Nanobody variants against an archaeal ASCH domain-containing protein

The target is an ASCH domain-containing protein from Archaea: MKKLKFDAKYLSKILSGSKTTTLRLGKKEEYSPGDIVEVYVGNNFIGLAKIKNIKYLKWNELTDDEIKRDGFISKEDLKKDLVQYYGEFPEDAEFTLIEFELI

The starting binder is a nanobody, numbered sequentially along its chain: QVQLQESGGGLVQPGGSLRLSCAASGFTISTYSMYWVRQAPEKGLEWVSTITYDNGETYYADSVKGRFTVSRDNAKNTLYLQMNSLKPEDAAQYYCAKGPRSPSGVGGYYRGQGTQVTVSS

A model of the two together, with the target as the first chain:
């Protein structure tokens, strides 16, 4: 079964439902809408999730609503967070936005 | 108050069987996806099995497929895990867990205190 892995710091946001998407650098073609995946936060299984939607977009195309669903109040806060994992990236960097729902 | 109480763990020989129970209170188990997870020493929490709220579909980790069966008794508000053909690698603290209610995320994730399964070689 496919997996979505998250840094431990996202646990409360994922469990509360304030984070229902994840942004992954690059084009992640291994996920499809309707997939059931295991969700790990840190080294701990949290639950199964259904993939609701997959969107490929550039960083500069990200909307305020998408940022909010990713669990952030601003694009600057989200960028600071992503830079910790990927380093600096250009405004036209390609991302995969994965919408998931814990079951 | 949401409470989950696991029982039925113990010491068993390889190839043996155990049936775990999880008594739930403070919520109705049929309205949430229910999970069995386990933790071996110095390891993270590993998924074992799930029964879903919507249609009662069951899912199993590859390591336990064909050996373990999850079920629930809604009248007793109790979740079960039948574990057959137990292996040393199945030894762990076993927990049941209540999933959050979707899609709004309302309701909390809760996990019991667990029950120990030991498989002697």
């Amino acid at each position: 079964m496919k997996k979505l892995k998250f840094d431990a710091k996202y646990l409360s946001k994922i469990l509360s439902g304030s984070k229902t998407t994840t942004l992954r650098l690059g084009k992640k073609e291994e996920y499809s809408p309707g997939d059931i995946v295991e969700v790990y936060v840190g080294n701990n299984f949290i639950g199964l999730a259904k993939i609701k939607n997959i969107k490929y977009l550039k960083w500069n195309e990200l909307t305020d609503d998408e940022i909010k669903r990713d669990g952030f109040i601003s694009k600057e806060d989200l960028k600071k967070d992503l830079v910790q994992y990927y380093g600096e990236f250009p405004e036209d960097a390609e991302f995969t936005l994965i919408e998931f729902e814990l079951i | 108050q949401v409470q989950l109480q696991e029982s039925g763990g113990g010491l068993v020989q390889p190839g043996g069987s155990l049936r775990l129970s999880c008594a739930a209170s403070g919520f109705t188990i049929s309205t949430y996806s229910m999970y069995w997870v386990r933790q071996a020493p110095e390891k993270g929490l590993e998924w074992v099995s799930t029964i879903t709220y919507d249609n009662g579909e069951t899912y199993y980790a590859d390591s336990v497929k064909g050996r373990f069966t999850v079920s629930r008794d809604n009248a007793k508000n109790t979740l079960y895990l039948q574990m057959n053909s137990l292996k040393p690698e199945d030894a762990a603290q076993y927990y049941c867990a209540k999933g959050p209610r979707s899609p709004s995320g309302v309701g909390g994730y809760y996990r019991g205190q667990g029950t120990q399964v030991t498989v002697s070689s």

Every structure and outcome described here is a computed prediction, with no measurement behind it.

(1) The first candidate makes the change P100→W in the binder's CDR3 loop, where proline rests against target L102. Computed binding goes up, and this candidate becomes the parent for further changes. Tryptophan keeps the contact with target L102 and also reaches L15, I46 and I103, while binder S102 gains a hydrogen bond to target E101. Binder L45 and Y109 each give up some packing, but the broad indole probably more than compensates by covering a cluster of aliphatic side chains.

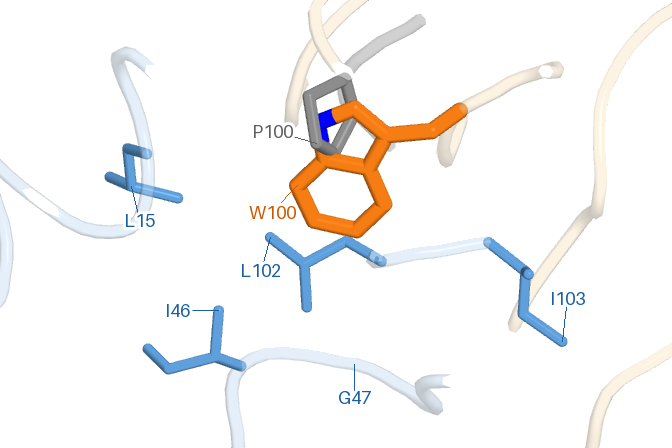
P100→W beside target L15, I46, G47, L102 and I103, with the old side chain gray, the new one orange and target residues blue. Here and below, any dashes link polar atoms that lie close in one sampled model; some don't hold up in repeat predictions, and the text doesn't count them.

(2) Two changes come together: Y59→L in CDR2 and S104→K in CDR3. The tyrosine lies against target M1 and L48, and the serine grazes target E101. The candidate ranks far better, and both changes are carried forward. Leucine only brushes target I36 and L48, and lysine makes little contact with E101. These contacts do not explain the gain, and neither change can be credited alone.

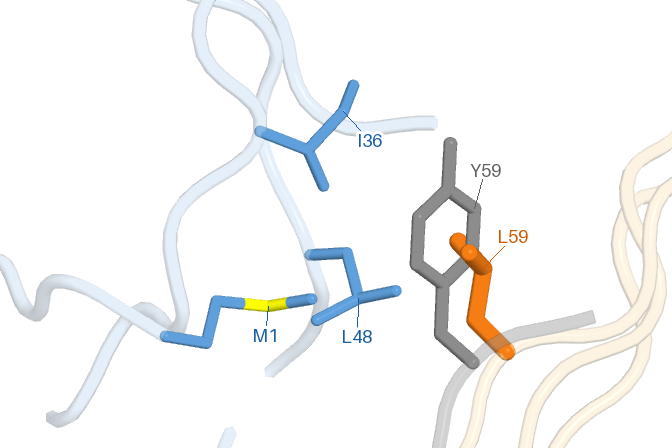
Y59→L with target M1, I36 and L48.

(3) Y35→L alters a CDR1 residue that touches target F45, G47, L48 and I103 and forms hydrogen bonds to the backbone of the last two. The modelled interaction gets much weaker, so the parent stands. Leucine retains only the contact with target F45. It probably suffers from giving up tyrosine's reach while offering no polar group to the nearby target backbone.

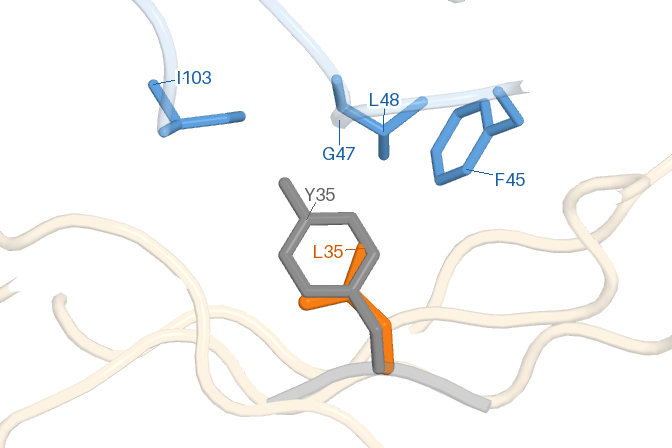
Y35→L with target F45, G47, L48 and I103.

(4) In CDR3, G99→K puts a long, charged side chain on a glycine that only skims target I103. This candidate is far inferior by the score. Lysine adds no real contact, and the nanobody shifts on the target. Binder W47 and D62 gain hydrogen bonds to target Y40 and M1, but binder Y35 loses its bonds to the target backbone. The parent's arrangement may leave no room for so large a residue.

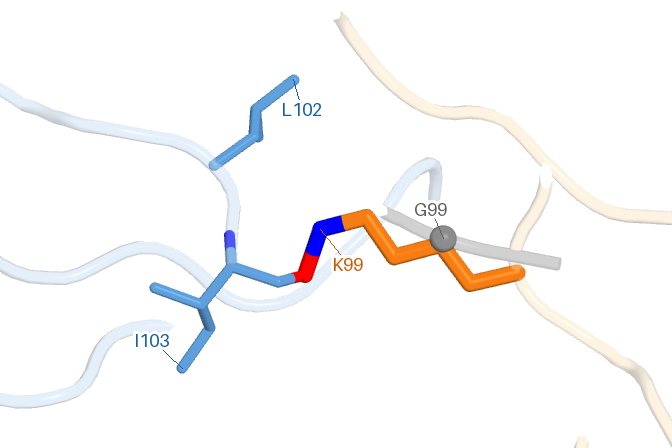
G99→K near target L102 and I103.

(5) This candidate pairs S33→F in CDR1 with W100→F. In the parent, serine lightly touches target I103, and tryptophan covers target L15, L102 and I103. The predicted effect is negative. Binder F33 now packs against I103, whereas F100 holds only L15 and L102. Two phenyl rings may cover this patch less effectively than one indole, although either change could be responsible.

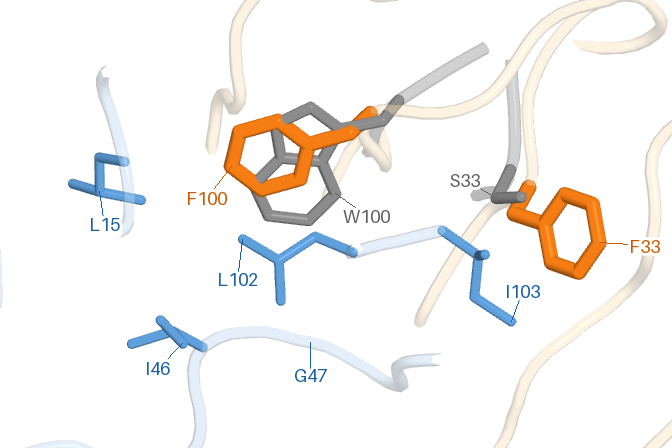
W100→F and S33→F with target L15, I46, G47, L102 and I103.

(6) Y35→Q substitutes a flexible amide for the ring that spans target F45, G47, L48 and I103. Computed binding is about level, and the parent is retained. Glutamine touches target F45 and forms a hydrogen bond to the backbone of target I46, a residue that binder Y109 now contacts too. Set beside leucine, this suggests that the ring is dispensable when a suitable polar group takes its place.

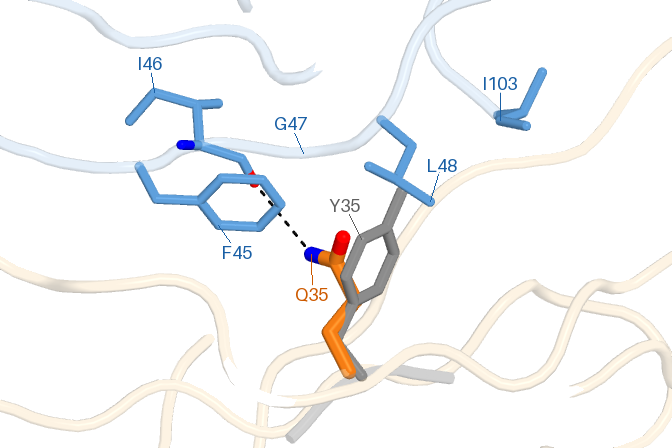
Y35→Q with target F45, I46, G47, L48 and I103.

(7) G99→R places arginine at the glycine on the fringe of target I103. The candidate ranks worse. Arginine does reach target L102, but the binder shifts, gaining the same hydrogen bonds to target Y40 and M1 as with lysine. Binder Y35 loses its packing against target G47 and I103 and its bond to L48. Both results suggest that a long, positive side chain here unsettles neighbouring contacts.

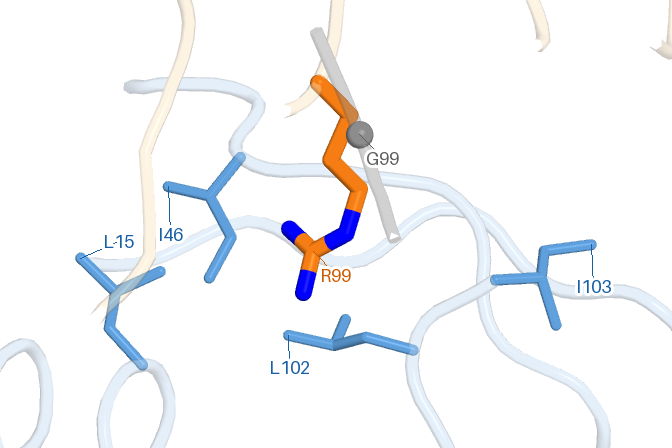
G99→R with target L15, I46, L102 and I103.

(8) The change S33→R lengthens the CDR1 serine that makes glancing contact with target I103. Computed binding goes down. Arginine lies against I103 and donates a hydrogen bond to its backbone, but the nanobody as a whole docks differently. The local gain probably comes at the expense of a better overall fit.

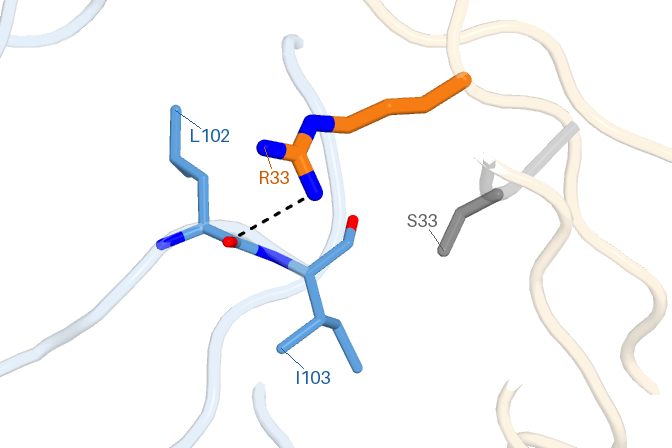
S33→R beside target L102 and I103.

(9) T50→E introduces a carboxylate in CDR2, where threonine sits against target L48. The predicted effect is strongly negative. The binder cannot be placed reliably on the target, so no contacts can be assigned to glutamate. A plausible cause is the cost of stripping water from a charged group to press it against a leucine.

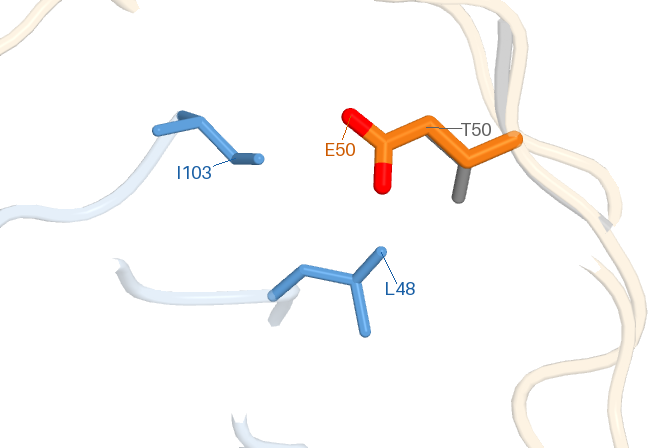
T50→E, with the variant superimposed on the parent's pose, near target L48 and I103.

(10) Y35→N puts a short amide in place of the tyrosine, which contacts target F45 and G47 and both packs against and hydrogen-bonds to L48 and I103. The modelled interaction gets stronger, making this candidate the new parent. Asparagine itself touches only target F45. Elsewhere, the backbones of binder L45 and W47 gain hydrogen bonds to the backbone of target N43 and to target Y40, respectively, and binder Y109 meets target I46. The compact amide seems to let the framework settle more closely against the target.

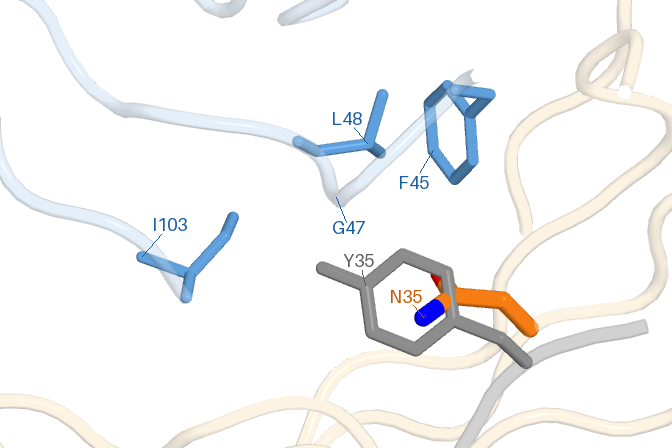
Y35→N with target F45, G47, L48 and I103.

(11) K104→G and Y109→F both fall in CDR3. The lysine's backbone forms a hydrogen bond to target E101, and the tyrosine leans on target I46. The candidate ranks about the same and is not adopted. Glycine has no lasting contact, but binder P103 now packs against E101, and phenylalanine stays on I46. Unless the two effects cancel, neither the lysine side chain nor the tyrosine hydroxyl appears to matter much.

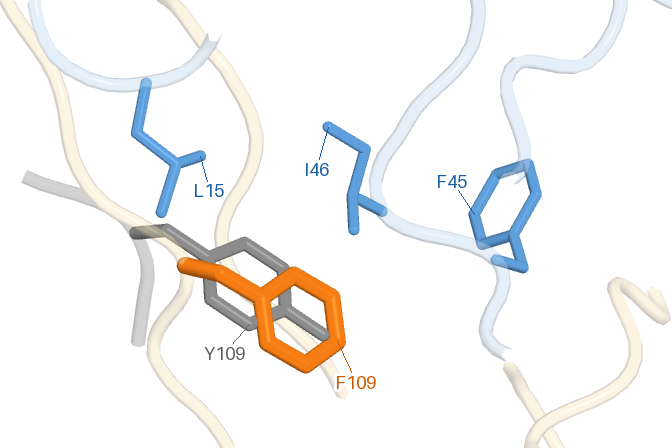
Y109→F with target L15, F45 and I46.

(12) In CDR1, T31→D accompanies the reversion N35→Y. Threonine has no persistent contact with the target, while asparagine touches target F45. By the score, the result is inferior to the parent. Aspartate also stays clear, and tyrosine recovers its bonds to the backbone of target L48 and I103. However, the framework bonds to target N43 and Y40 disappear, as does the contact of binder W100 with target I46. This mirrors candidate 10 and points to position 35, though D31 may contribute.

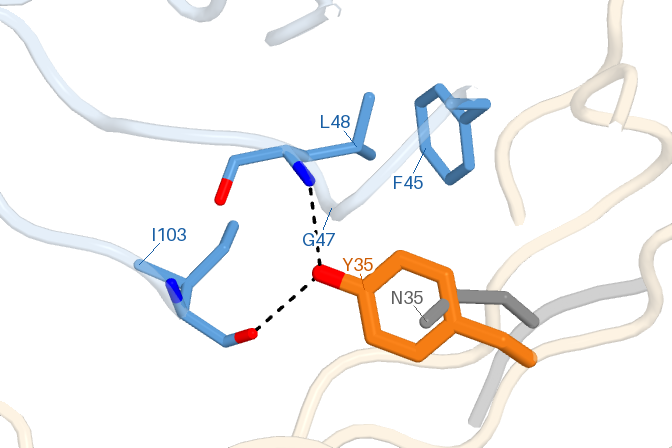
N35→Y with target F45, G47, L48 and I103.

(13) L59→I is combined with Y109→R. The leucine is in faint contact with target I36 and L48, and the tyrosine rests on target I46. Computed binding goes down sharply. Isoleucine remains peripheral, brushing target M1 and L48, while arginine finds no stable partner. Losing the aromatic cover over I46 is the likelier cause, but neither change is tested alone.

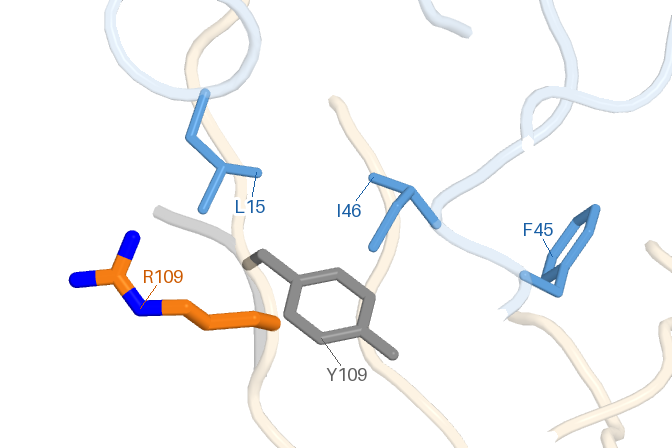
Y109→R with target L15, F45 and I46.

(14) This candidate carries N35→R and W100→F. Asparagine contacts target F45, while tryptophan spans target L15, I46, L102 and I103 and shares a backbone-to-backbone hydrogen bond with I103. The pair ranks far worse. No dependable binding geometry emerges, so there are no contacts to interpret. A long cation may fit poorly where the small amide sits, and the smaller ring may add to the loss.

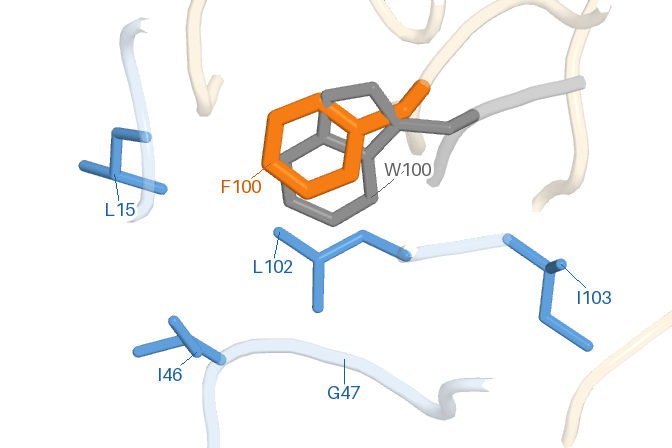
W100→F with target L15, I46, G47, L102 and I103.

(15) Y109→W enlarges the aromatic residue lying on target I46. The predicted effect is roughly neutral, and tyrosine stays in the parent. The new indole packs against I46 and forms a hydrogen bond to its backbone, but binder W100 loses contact with that same residue. The two tryptophans may compete for one surface, so that the gain and loss offset each other.

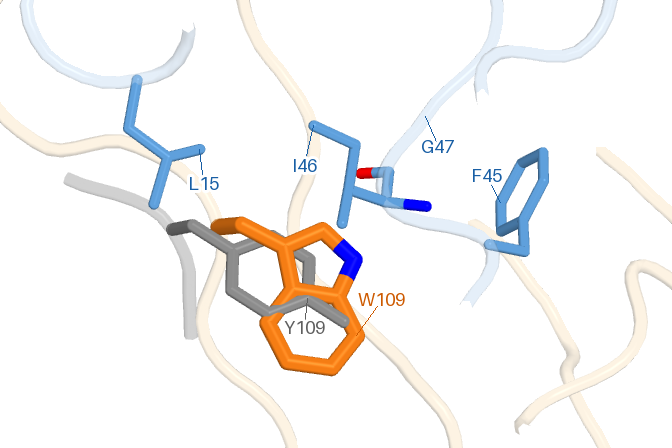
Y109→W with target L15, F45, I46 and G47.

(16) W100→M exchanges the indole covering target L15, I46, L102 and I103 for a flexible, nonpolar chain. The modelled interaction gets weaker. Methionine keeps only the contact with L15, and the backbone bond to I103 is gone. Hydrophobic character alone seems insufficient here, since spanning the patch probably takes a broad, rigid surface.

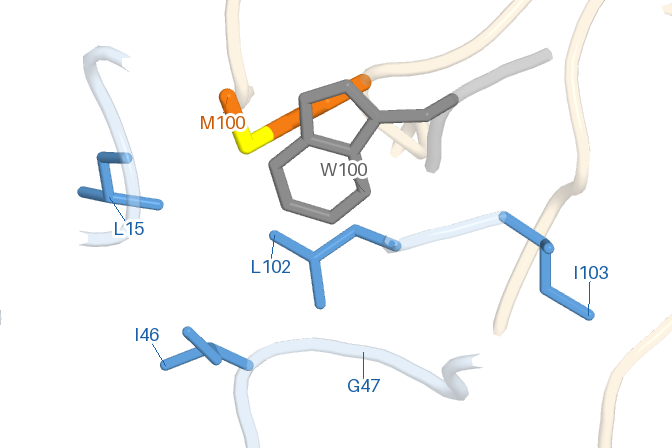
W100→M with target L15, I46, G47, L102 and I103.

(17) S33→W and T50→F put aromatic rings at two small residues, the serine just reaching target I103 and the threonine resting on target L48. The candidate is markedly inferior by the score. Each ring packs against its predecessor's partner, and binder W100 gains a hydrogen bond to the backbone of target I46, but binder N35 loses its packing against target F45. Added bulk at one or both sites may wedge the surfaces apart.

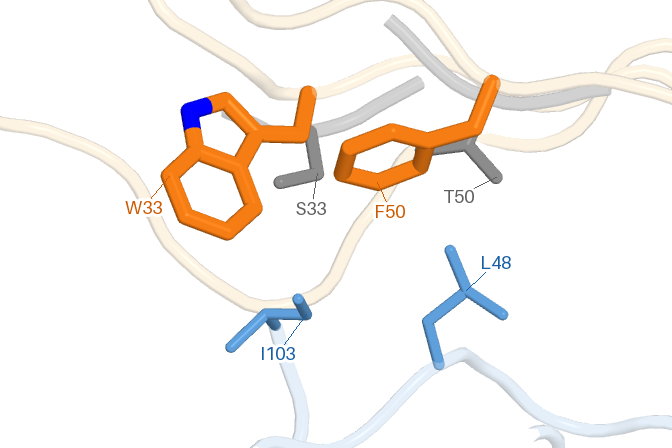
T50→F and S33→W with target L48 and I103.

(18) W100→P restores the starting residue where tryptophan contacts target L15, I46, L102 and I103. Computed binding goes down. Proline touches L15 and L102, and binder S33, Y53 and R101 pick up contacts around target L102 and I103. Meanwhile, binder L45 loses its backbone hydrogen bonds to target N43, N44 and F45. The residue at position 100 thus appears to influence how the framework sits as well.

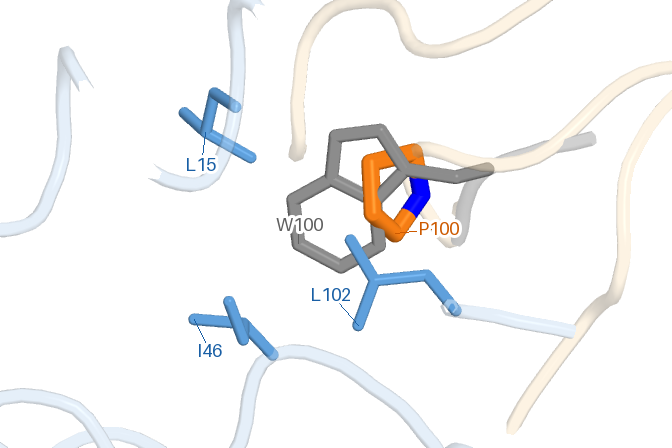
W100→P, with the parent superimposed on the new pose, near target L15, I46 and L102.

(19) N35→T replaces the amide touching target F45 with a branched side chain bearing a hydroxyl. The candidate ranks far worse. Threonine scarcely reaches F45, the framework bonds to target N43 and Y40 are lost, and binder W100 leaves target I46, although binder L59 gains packing against target I36. Being small and polar is apparently not enough, and the amide's shape probably matters.

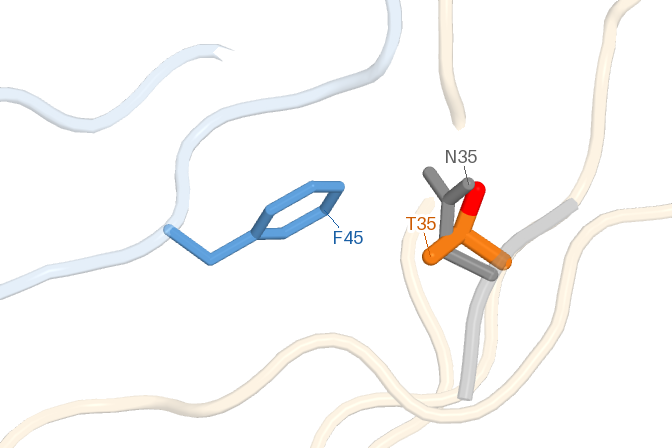
N35→T beside target F45.

The best design overall is candidate 10, which carries Y35→N, Y59→L, P100→W and S104→K. It ranks far better than the start, and its interface is predicted with confidence. Its sequence is: QVQLQESGGGLVQPGGSLRLSCAASGFTISTYSMNWVRQAPEKGLEWVSTITYDNGETLYADSVKGRFTVSRDNAKNTLYLQMNSLKPEDAAQYYCAKGWRSPKGVGGYYRGQGTQVTVSS

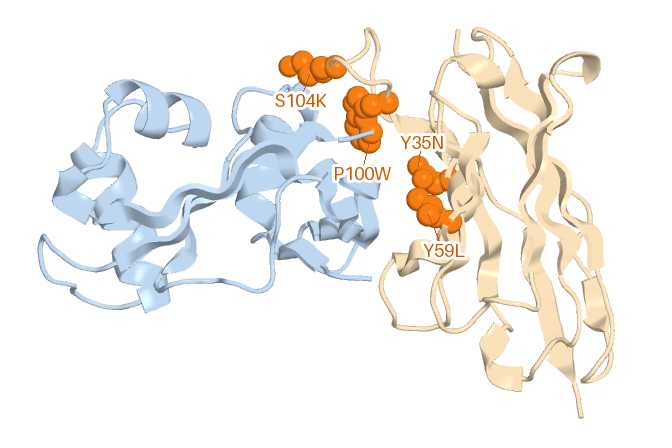
The whole final complex, with the target pale blue, the binder pale orange and side chains that differ from the start as orange spheres.

The predictions favor a binder that covers the target's nonpolar strand residues while forming hydrogen bonds through its own backbone. Tryptophan is the best residue tried at binder position 100, where it spans target L15, I46, L102 and I103. An aromatic residue at 109 adds cover over I46, with tyrosine, phenylalanine and tryptophan appearing comparable. Binder V37 and W47 pack against target F45, and W47 also reaches M1, E38 and L48. The backbones of binder L45 and W47 bond to target N43 through F45 and to Y40, though these framework positions are never varied.

At binder position 35, the predictions prefer asparagine, seemingly because it accommodates those framework bonds. Glutamine and tyrosine come next, and leucine and threonine fall far behind. Binder L59 and K104 are favored as a pair, for reasons the contacts leave unclear, and S102 and the K104 backbone engage target E101.

The models also favor keeping binder S33, T50 and G99 small and uncharged, since every candidate with bulk or charge at these sites ranks worse. Above all, they discourage gaining a local contact at the cost of the fit across the rest of the interface.